# Substitution by substitution: a nanobody against NHP2-like protein 1 homolog

The target is the eukaryotic NHP2-like protein 1 homolog.

Target sequence: MADSSNNEKAKPLADSKLTLTILDLIQQSNNLGQLKKGANECTKAVSRSTAEFVVLAADAEPLEILLHIPLLCEDKNIPYVFVSSKSELGRACDVSRPVVACAVTVDDKSQLKSQITNVKDSLDRLWIV

Starting nanobody, numbered sequentially along the chain: DVQLVESGGGLVQPGGSLRLSCAASGRTSSIYAMGWFRQAPGKEREFIGAIIWSSGDTYYALSEKGRFTISRDNSKNTLYLQMNSLRPEDTAVYYCAALADGDGGSGLFEVYWGQGTLVTVSS

This is the structural model for those sequences.
């Protein structure tokens, strides 16, 4: 069941199953040095087309001040998705504070290539009306 | 830390104009974006608009009808809200907010709020 507490502007929102997959992939990406944490680093990665996909926290407060990032992703044709909890995103990023934005970065030789592709395919399906 | 101080609120007649200021001090080099919100008594906080500090790009709430303009003075680390054609329903406490990177560009985010400035639109 979709979490009705999320802001209508936080779309597309990953369901519980996809969220767990994304958070696990973020953790592994961080371990391999394929993760940029924070709005500034995420924005740079998107602008330079070095991001595979972007993850945002739907409970960021105030959410509206972050919505430049989705617009930039749309301009660069980079998938993005919201997860419900900035605290959980922070834990996946291996930091002690909440994280509101991060980007998994491009690496052609990554051991995570198939997992990243599977997530990107799942994100593409979220756009189906 | 980033400190935000709003000013410029007051009593204004319907149809009037006000310009609000928000001065930022402290670790201002960490600011990614700044924005304006308002909250009328008994209502939820409402987003007005924001500016991306490095680029100067602005974006506004979908409900905004062009009466309000956000600008900045980068040399003074000051955000502005120009409000024109004010109506009684614009009566609210107006808040400035800043989204900053955490310590030294670590990618962590902190949100800072000002104390608010009251705007009353009444004859």
């Amino acid at each position: 069941m979709a979490d009705s507490s999320n802001n209508e502007k936080a779309k597309p929102l990953a369901d519980s199953k996809l969220t767990l997959t994304i958070l696990d992939l973020i953790q592994q990406s961080n371990n391999l040095g394929q993760l940029k944490k924070g709005a500034n680093e995420c924005t740079k990665a998107v602008s330079r087309s070095t991001a595979e996909f972007v993850v945002l926290a739907a409970d960021a407060e105030p959410l509206e001040i972050l919505l430049h990032i989705p617009l930039l992703c749309e301009d660069k044709n980079i998938p993005y998705v919201f997860v419900s909890s900035k605290s959980e995103l922070g834990r996946a990023c291996d930091v002690s504070r909440p994280v509101v934005a991060c980007a998994v970065t491009v690496d052609d030789k990554s051991q995570l290539k198939s997992q990243i592709t599977n997530v990107k395919d799942s994100l593409d399906r979220l756009w189906i009306v | 830390d980033v400190q935000l101080v709003e000013s410029g609120g007051g009593l204004v007649q319907p149809g009037g104009s006000l310009r609000l200021s928000c001065a930022a001090s402290g670790r201002t080099s960490s600011i990614y974006a700044m924005g304006w919100f308002r909250q009328a008594p008994g209502k939820e906080r409402e987003f007005i608009g924001a500016i991306i500090w490095s680029s100067g790009d602005t974006y506004y709430a979908l409900s905004e009808k062009g009466r309000f303009t956000i600008s900045r003075d980068n040399s003074k680390n000051t955000l502005y809200l120009q409000m024109n054609s004010l109506r009684p329903e614009d009566t609210a406490v107006y808040y400035c907010a800043a989204l900053a990177d955490g310590d030294g560009g670590s990618g962590l985010f902190e949100v800072y709020w000002g104390q608010g400035t009251l705007v009353t639109v009444s004859s």

Every structure and outcome here is computed rather than measured, with each substitution judged by how a model rates the predicted interface.

## Trial 1: G35A and G107L

Q: What happens when two binder glycines gain side chains, through G35A in CDR1 and G107L in CDR3?

A: Predicted binding is essentially unchanged, so the starting design remains the reference, the best design so far. G107 grazes target K37 and G38, whereas leucine packs against K37 and V95. Position 35 loses its faint contact with target I65. Elsewhere, binder F109 gains target L66, but Y59 stops packing against target I65 and E110 loses its salt bridge to target R97. The gains and losses may cancel.

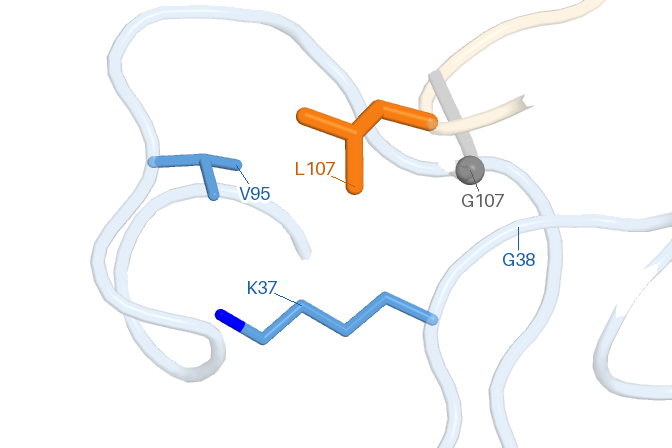
G107L, with the old side chain in gray, the new one in orange, and target K37, G38 and V95 in blue. The close-ups each come from a single predicted structure, whose polar contacts are dashed; the text counts only contacts that most of the models share.

## Trial 2: A33Y and Y59W

Q: How do A33Y in CDR1 and Y59W in CDR2 affect the complex?

A: They are predicted to destabilize it and are dropped. In the reference, A33 lightly touches target I65, while Y59 hydrogen-bonds to the backbone of target E64 and I65 and rests against I65 and H68. Tryptophan lacks tyrosine's hydroxyl, and both substitutions add bulk beside this helix. Either could matter, but the model cannot place the variant reliably.

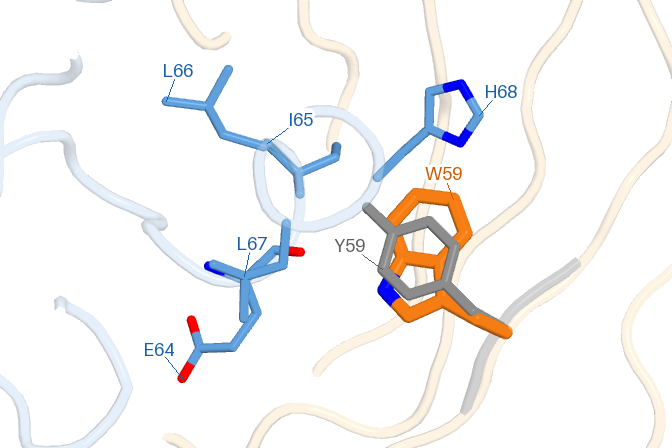
Y59W laid onto the reference pose, beside target E64, I65 and H68.

## Trial 3: Y59N and V111Y

Q: What about Y59N, paired with V111Y in CDR3?

A: This variant is less likely to bind, by the model, and the reference stands. Asparagine removes the ring that lies against target I65 and H68, while tyrosine replaces a compact valine resting on target P62. Lost reach at one site and crowding at the other are plausible, though the new pose is too uncertain to tell.

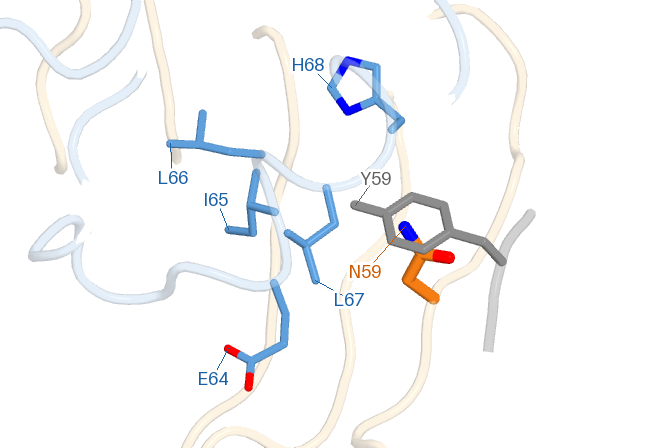
Y59N with the target stretch from E64 to H68.

## Trial 4: D101R and S106F

Q: How does CDR3 respond to D101R and S106F?

A: Predicted binding is reduced, and neither is kept. Originally, D101 sits against target N40 and S106 skims target K37. Both replacements are much larger, and arginine reverses a charge near that lysine. No dependable pose emerges to show which matters more.

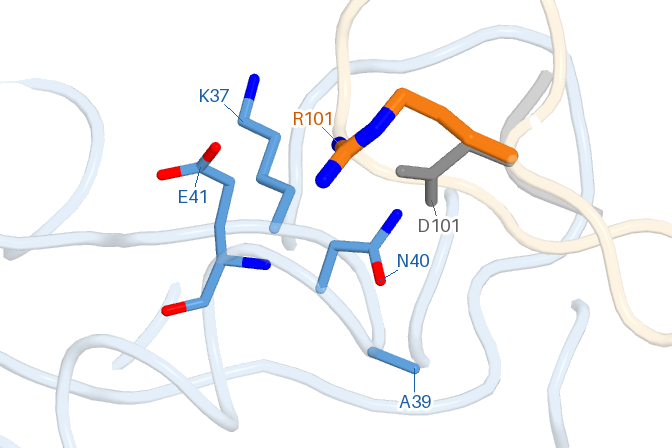
D101R overlaid on the reference pose, near target K37, A39, N40 and E41.

## Trial 5: G107N and F109Y

Q: What follows from G107N and F109Y, both in CDR3?

A: The pair is predicted to boost binding and becomes the new reference. F109 packs against target G38, A39 and V100. Tyrosine keeps V100, reaches K86 and hydrogen-bonds to the backbone of target E61, suggesting that its hydroxyl finds a partner while its ring stays packed. N107 settles against target K37, and binder Y59 picks up target L67. Neither substitution can take the credit alone.

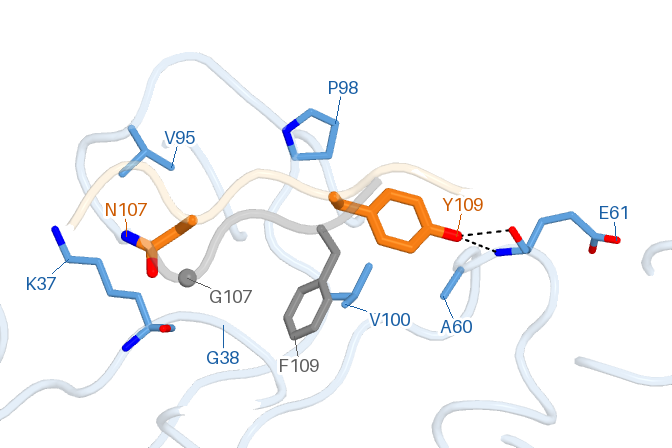
F109Y and G107N among target K37, G38, E61 and V100.

## Trial 6: A50G

Q: What does removing one methyl group from CDR2, with A50G, do?

A: The nanobody is predicted to bind more weakly, so alanine stays. Its glancing contact with target I65 disappears, as do binder Y32's hydrogen bond to target T43 and binder E110's salt bridge to target R97. These wider losses suggest that the methyl group helps hold the binding surface in shape.

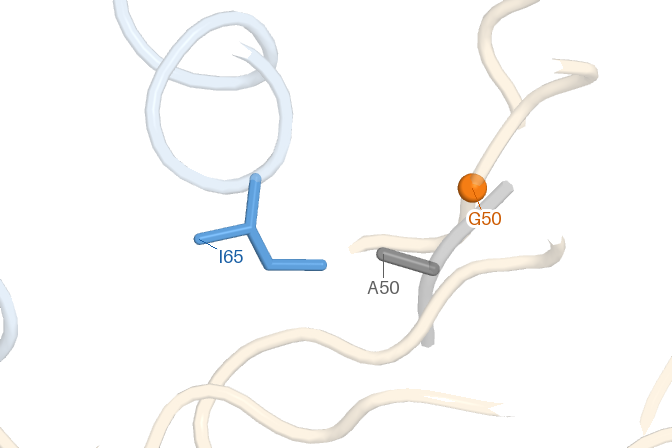
A50G next to target I65.

## Trial 7: L108G

Q: And what does removing a CDR3 side chain, with L108G, do?

A: Predicted binding is improved, and L108G joins the reference. Leucine leans on target R97, whereas glycine only brushes R97, P98 and V99, and the nanobody shifts position. Glycine's small size and flexibility may let CDR3 fit this target loop more closely. Consistent with that, binder Y109 has a backbone-to-backbone hydrogen bond with target P98 in the new reference.

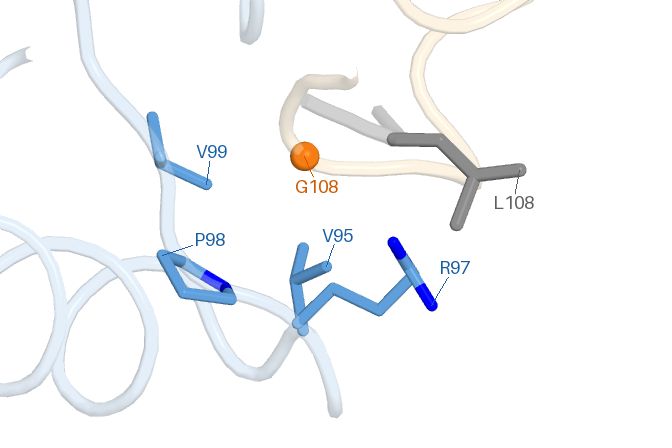
L108G alongside target V95, R97, P98 and V99.

## Trial 8: I52L and D101R

Q: How does I52L in CDR2 fare together with D101R?

A: The combination is predicted to destabilize the complex severely and is discarded. In an altered pose, position 52 trades target H68 for E64. D101 packs against target G38 and A39 and hydrogen-bonds to the backbone of A39 and N40, but arginine holds no lasting contact. Losing those bonds is a likely cause, although the differently branched leucine may contribute.

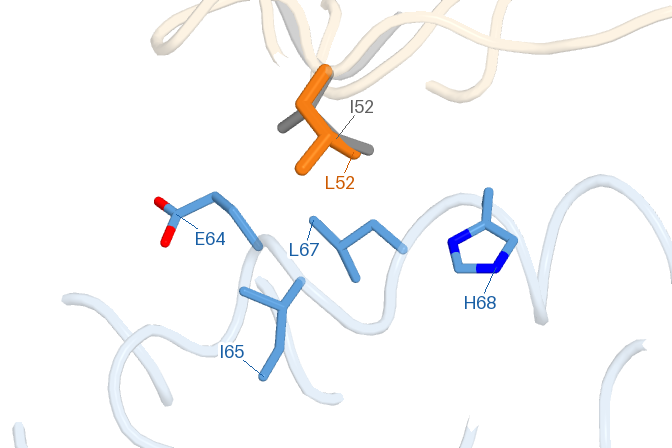
I52L near target E64 and H68, with the previous binder laid onto the new pose.

## Trial 9: L99V and V111L

Q: What if two CDR3 hydrophobic residues swap identities, as L99V and V111L?

A: By the model, the variant is far less likely to bind, and the reference is retained. L99 normally lies against target I65 and L66, and V111 against target P62. The variant has no trustworthy pose, but since both sites stay hydrophobic, side-chain length and branching probably matter at one or both.

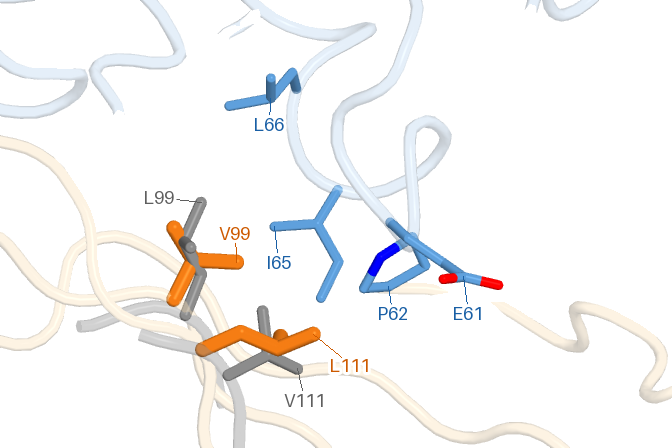
L99V and V111L with target E61, P62, I65 and L66.

## Trial 10: A33V and Y109F

Q: What comes of combining A33V with the reversion Y109F?

A: Together they are predicted to diminish binding, so neither carries forward. Valine turns a marginal contact with target I65 into packing against I65 and H68, and the pose moves. Phenylalanine contacts target L66 and V100 but gives up K86 and the hydrogen bonds to E61 and P98. The missing hydroxyl may explain the result, though valine could also be displacing the nanobody.

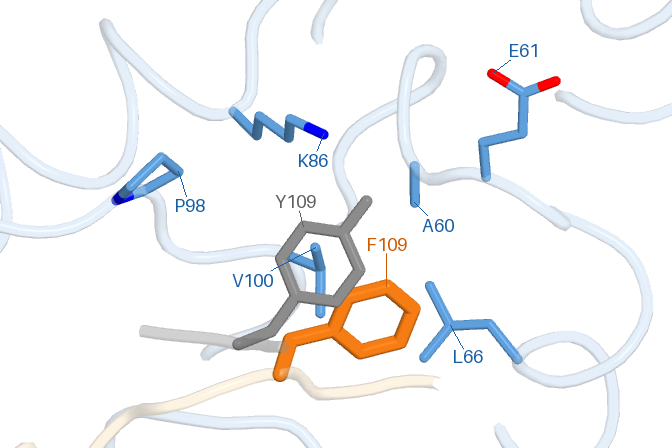
Y109F among target E61, L66, K86, P98 and V100.

## Trial 11: Y32N and L99H

Q: How does the interface take Y32N in CDR1 and L99H in CDR3?

A: Predicted binding is sharply reduced, leaving the reference in place. As the nanobody repositions, N32 keeps target A39 and N40 but loses tyrosine's packing and hydrogen bond with T43. H99 contacts target A39 and I65 instead of I65 and L66. Asparagine may be too short, and histidine too polar for this hydrophobic patch.

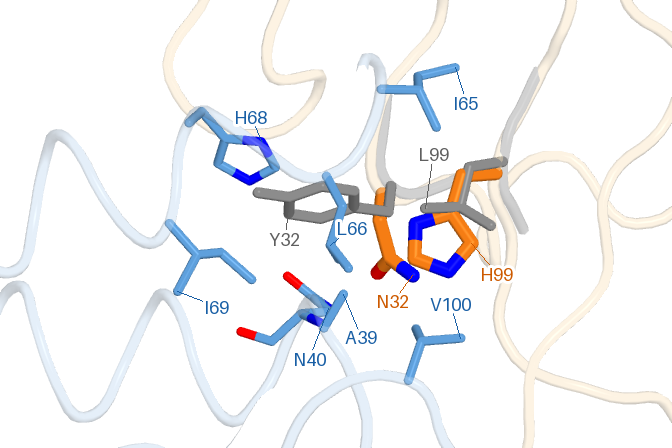
Y32N and L99H facing target A39, N40, I65 and L66.

## Trial 12: Y109V

Q: What is the effect of Y109V alone?

A: The variant is predicted to bind much more weakly, so tyrosine stays. In a shifted pose, valine retains only target V100, losing the packing against K86 and the hydrogen bonds to the E61 and P98 backbones. This single substitution suggests that hydrophobicity is not enough here: the site seems to reward a long aromatic side chain with a polar tip.

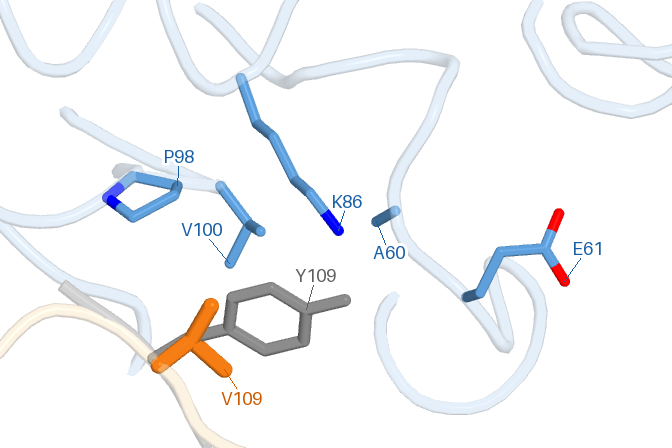
Y109V with target E61, K86, P98 and V100.

## Trial 13: S30N and N107G

Q: Where do S30N in CDR1 and the reversion N107G lead?

A: They are predicted to stabilize the complex, and both enter the reference. S30 scarcely reaches target N40, whereas N30 hydrogen-bonds to it through the binder's backbone. Position 107 exchanges a light touch on target V95 for equally light ones on K37, G38, P98 and V99, and binder D101 gains packing against target N40. A closer fit around N40 may be responsible, but the two substitutions cannot be separated.

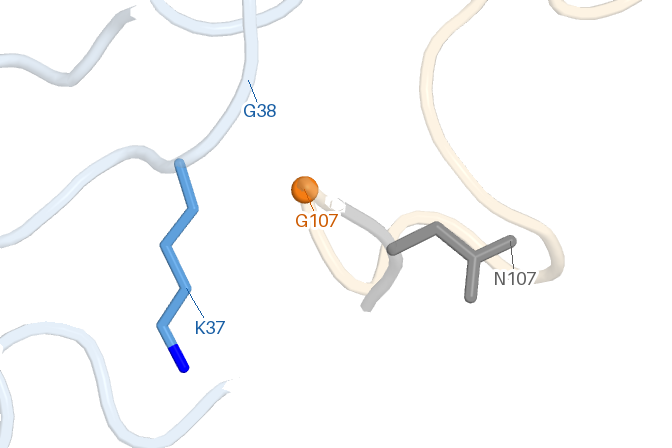
N107G near target K37 and G38, with the previous binder superimposed on the new pose.

## Trial 14: D101R

Q: What does D101R do by itself?

A: It is predicted to diminish binding greatly, and aspartate is kept. D101 nestles against target G38 and N40, hydrogen-bonding to N40 and to the backbone of A39 and N40. With arginine, the model finds no convincing arrangement. A short, negative side chain suits the exposed backbone amides at the start of a helix, which may explain why a long, positive one fares poorly every time it appears.

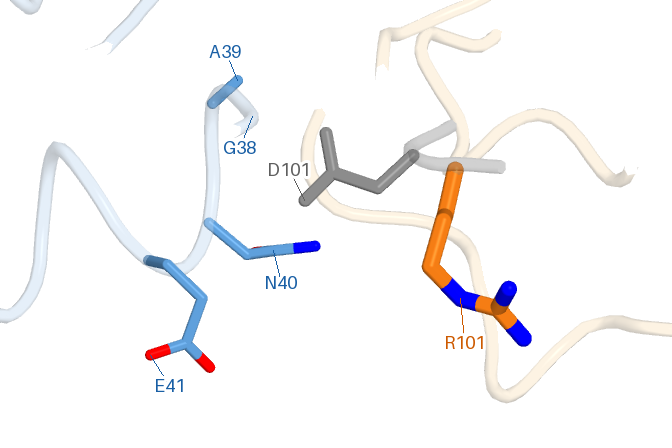
D101R placed on the reference pose, beside target G38, A39, N40 and E41.

## Trial 15: Y32F and G108M

Q: How do Y32F and G108M compare with the reference?

A: Predicted binding is much reduced, and both are set aside. F32 keeps target A39 and N40 but exchanges T43 and I69 for H68. Methionine replaces glycine's light loop contacts with packing against target R97, much like the earlier leucine. Binder N30 loses its hydrogen bond to target N40, and Y109 loses target K86 and its backbone bond to P98. Bulk at 108 may hold CDR3 away, though the lost hydroxyl at 32 could also count.

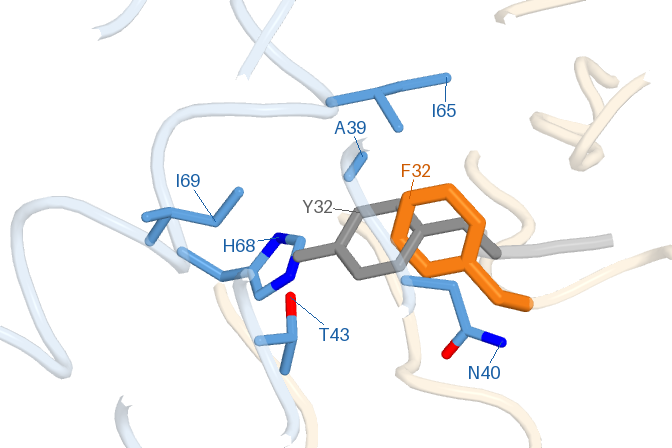
Y32F among target A39, N40, T43, H68 and I69.

## What this target wants from a binder

The best design overall comes from trial 13. It differs from the start by S30N, L108G and F109Y, and is predicted to bind far more tightly, with a confidently modelled interface.

Final sequence: DVQLVESGGGLVQPGGSLRLSCAASGRTSNIYAMGWFRQAPGKEREFIGAIIWSSGDTYYALSEKGRFTISRDNSKNTLYLQMNSLRPEDTAVYYCAALADGDGGSGGYEVYWGQGTLVTVSS

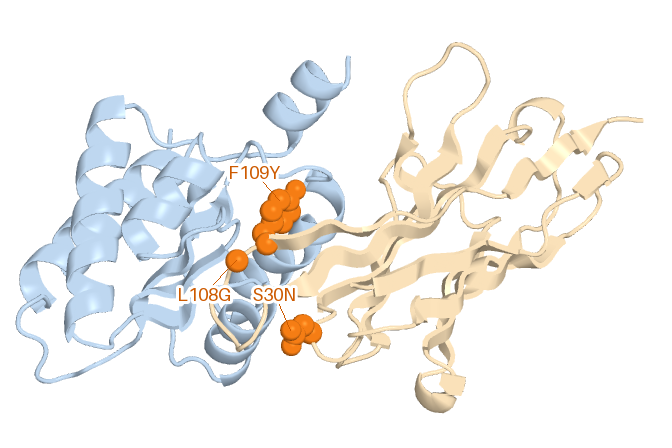
The final complex, with the target in pale blue, the binder in pale orange and the side chains that differ from the start as orange spheres.

The predictions favor hydrogen bonds to the target's backbone, supported by well-fitted packing. The clearest cases are binder D101, a short acidic residue at target A39 and N40, and Y109, which bonds to target E61 and P98 while packing against K86 and V100. Single substitutions also support glycine over leucine at binder position 108 and alanine over glycine at 50.

Paired substitutions give less direct support for the binder's tyrosines at 32 and 59, asparagine at 30, isoleucine at 52 against target H68, leucine at 99 against target I65 and L66, and valine at 111 against target P62. The framework aromatics F37, F47 and W113, and E110's salt bridge to target R97, complete the interface but are never varied.

The predictions disfavor arginine at binder position 101, valine at 109 and bulk at 108. More tentatively, they also argue against enlarging A33 or reshaping the hydrophobic residues that meet the target between P62 and H68.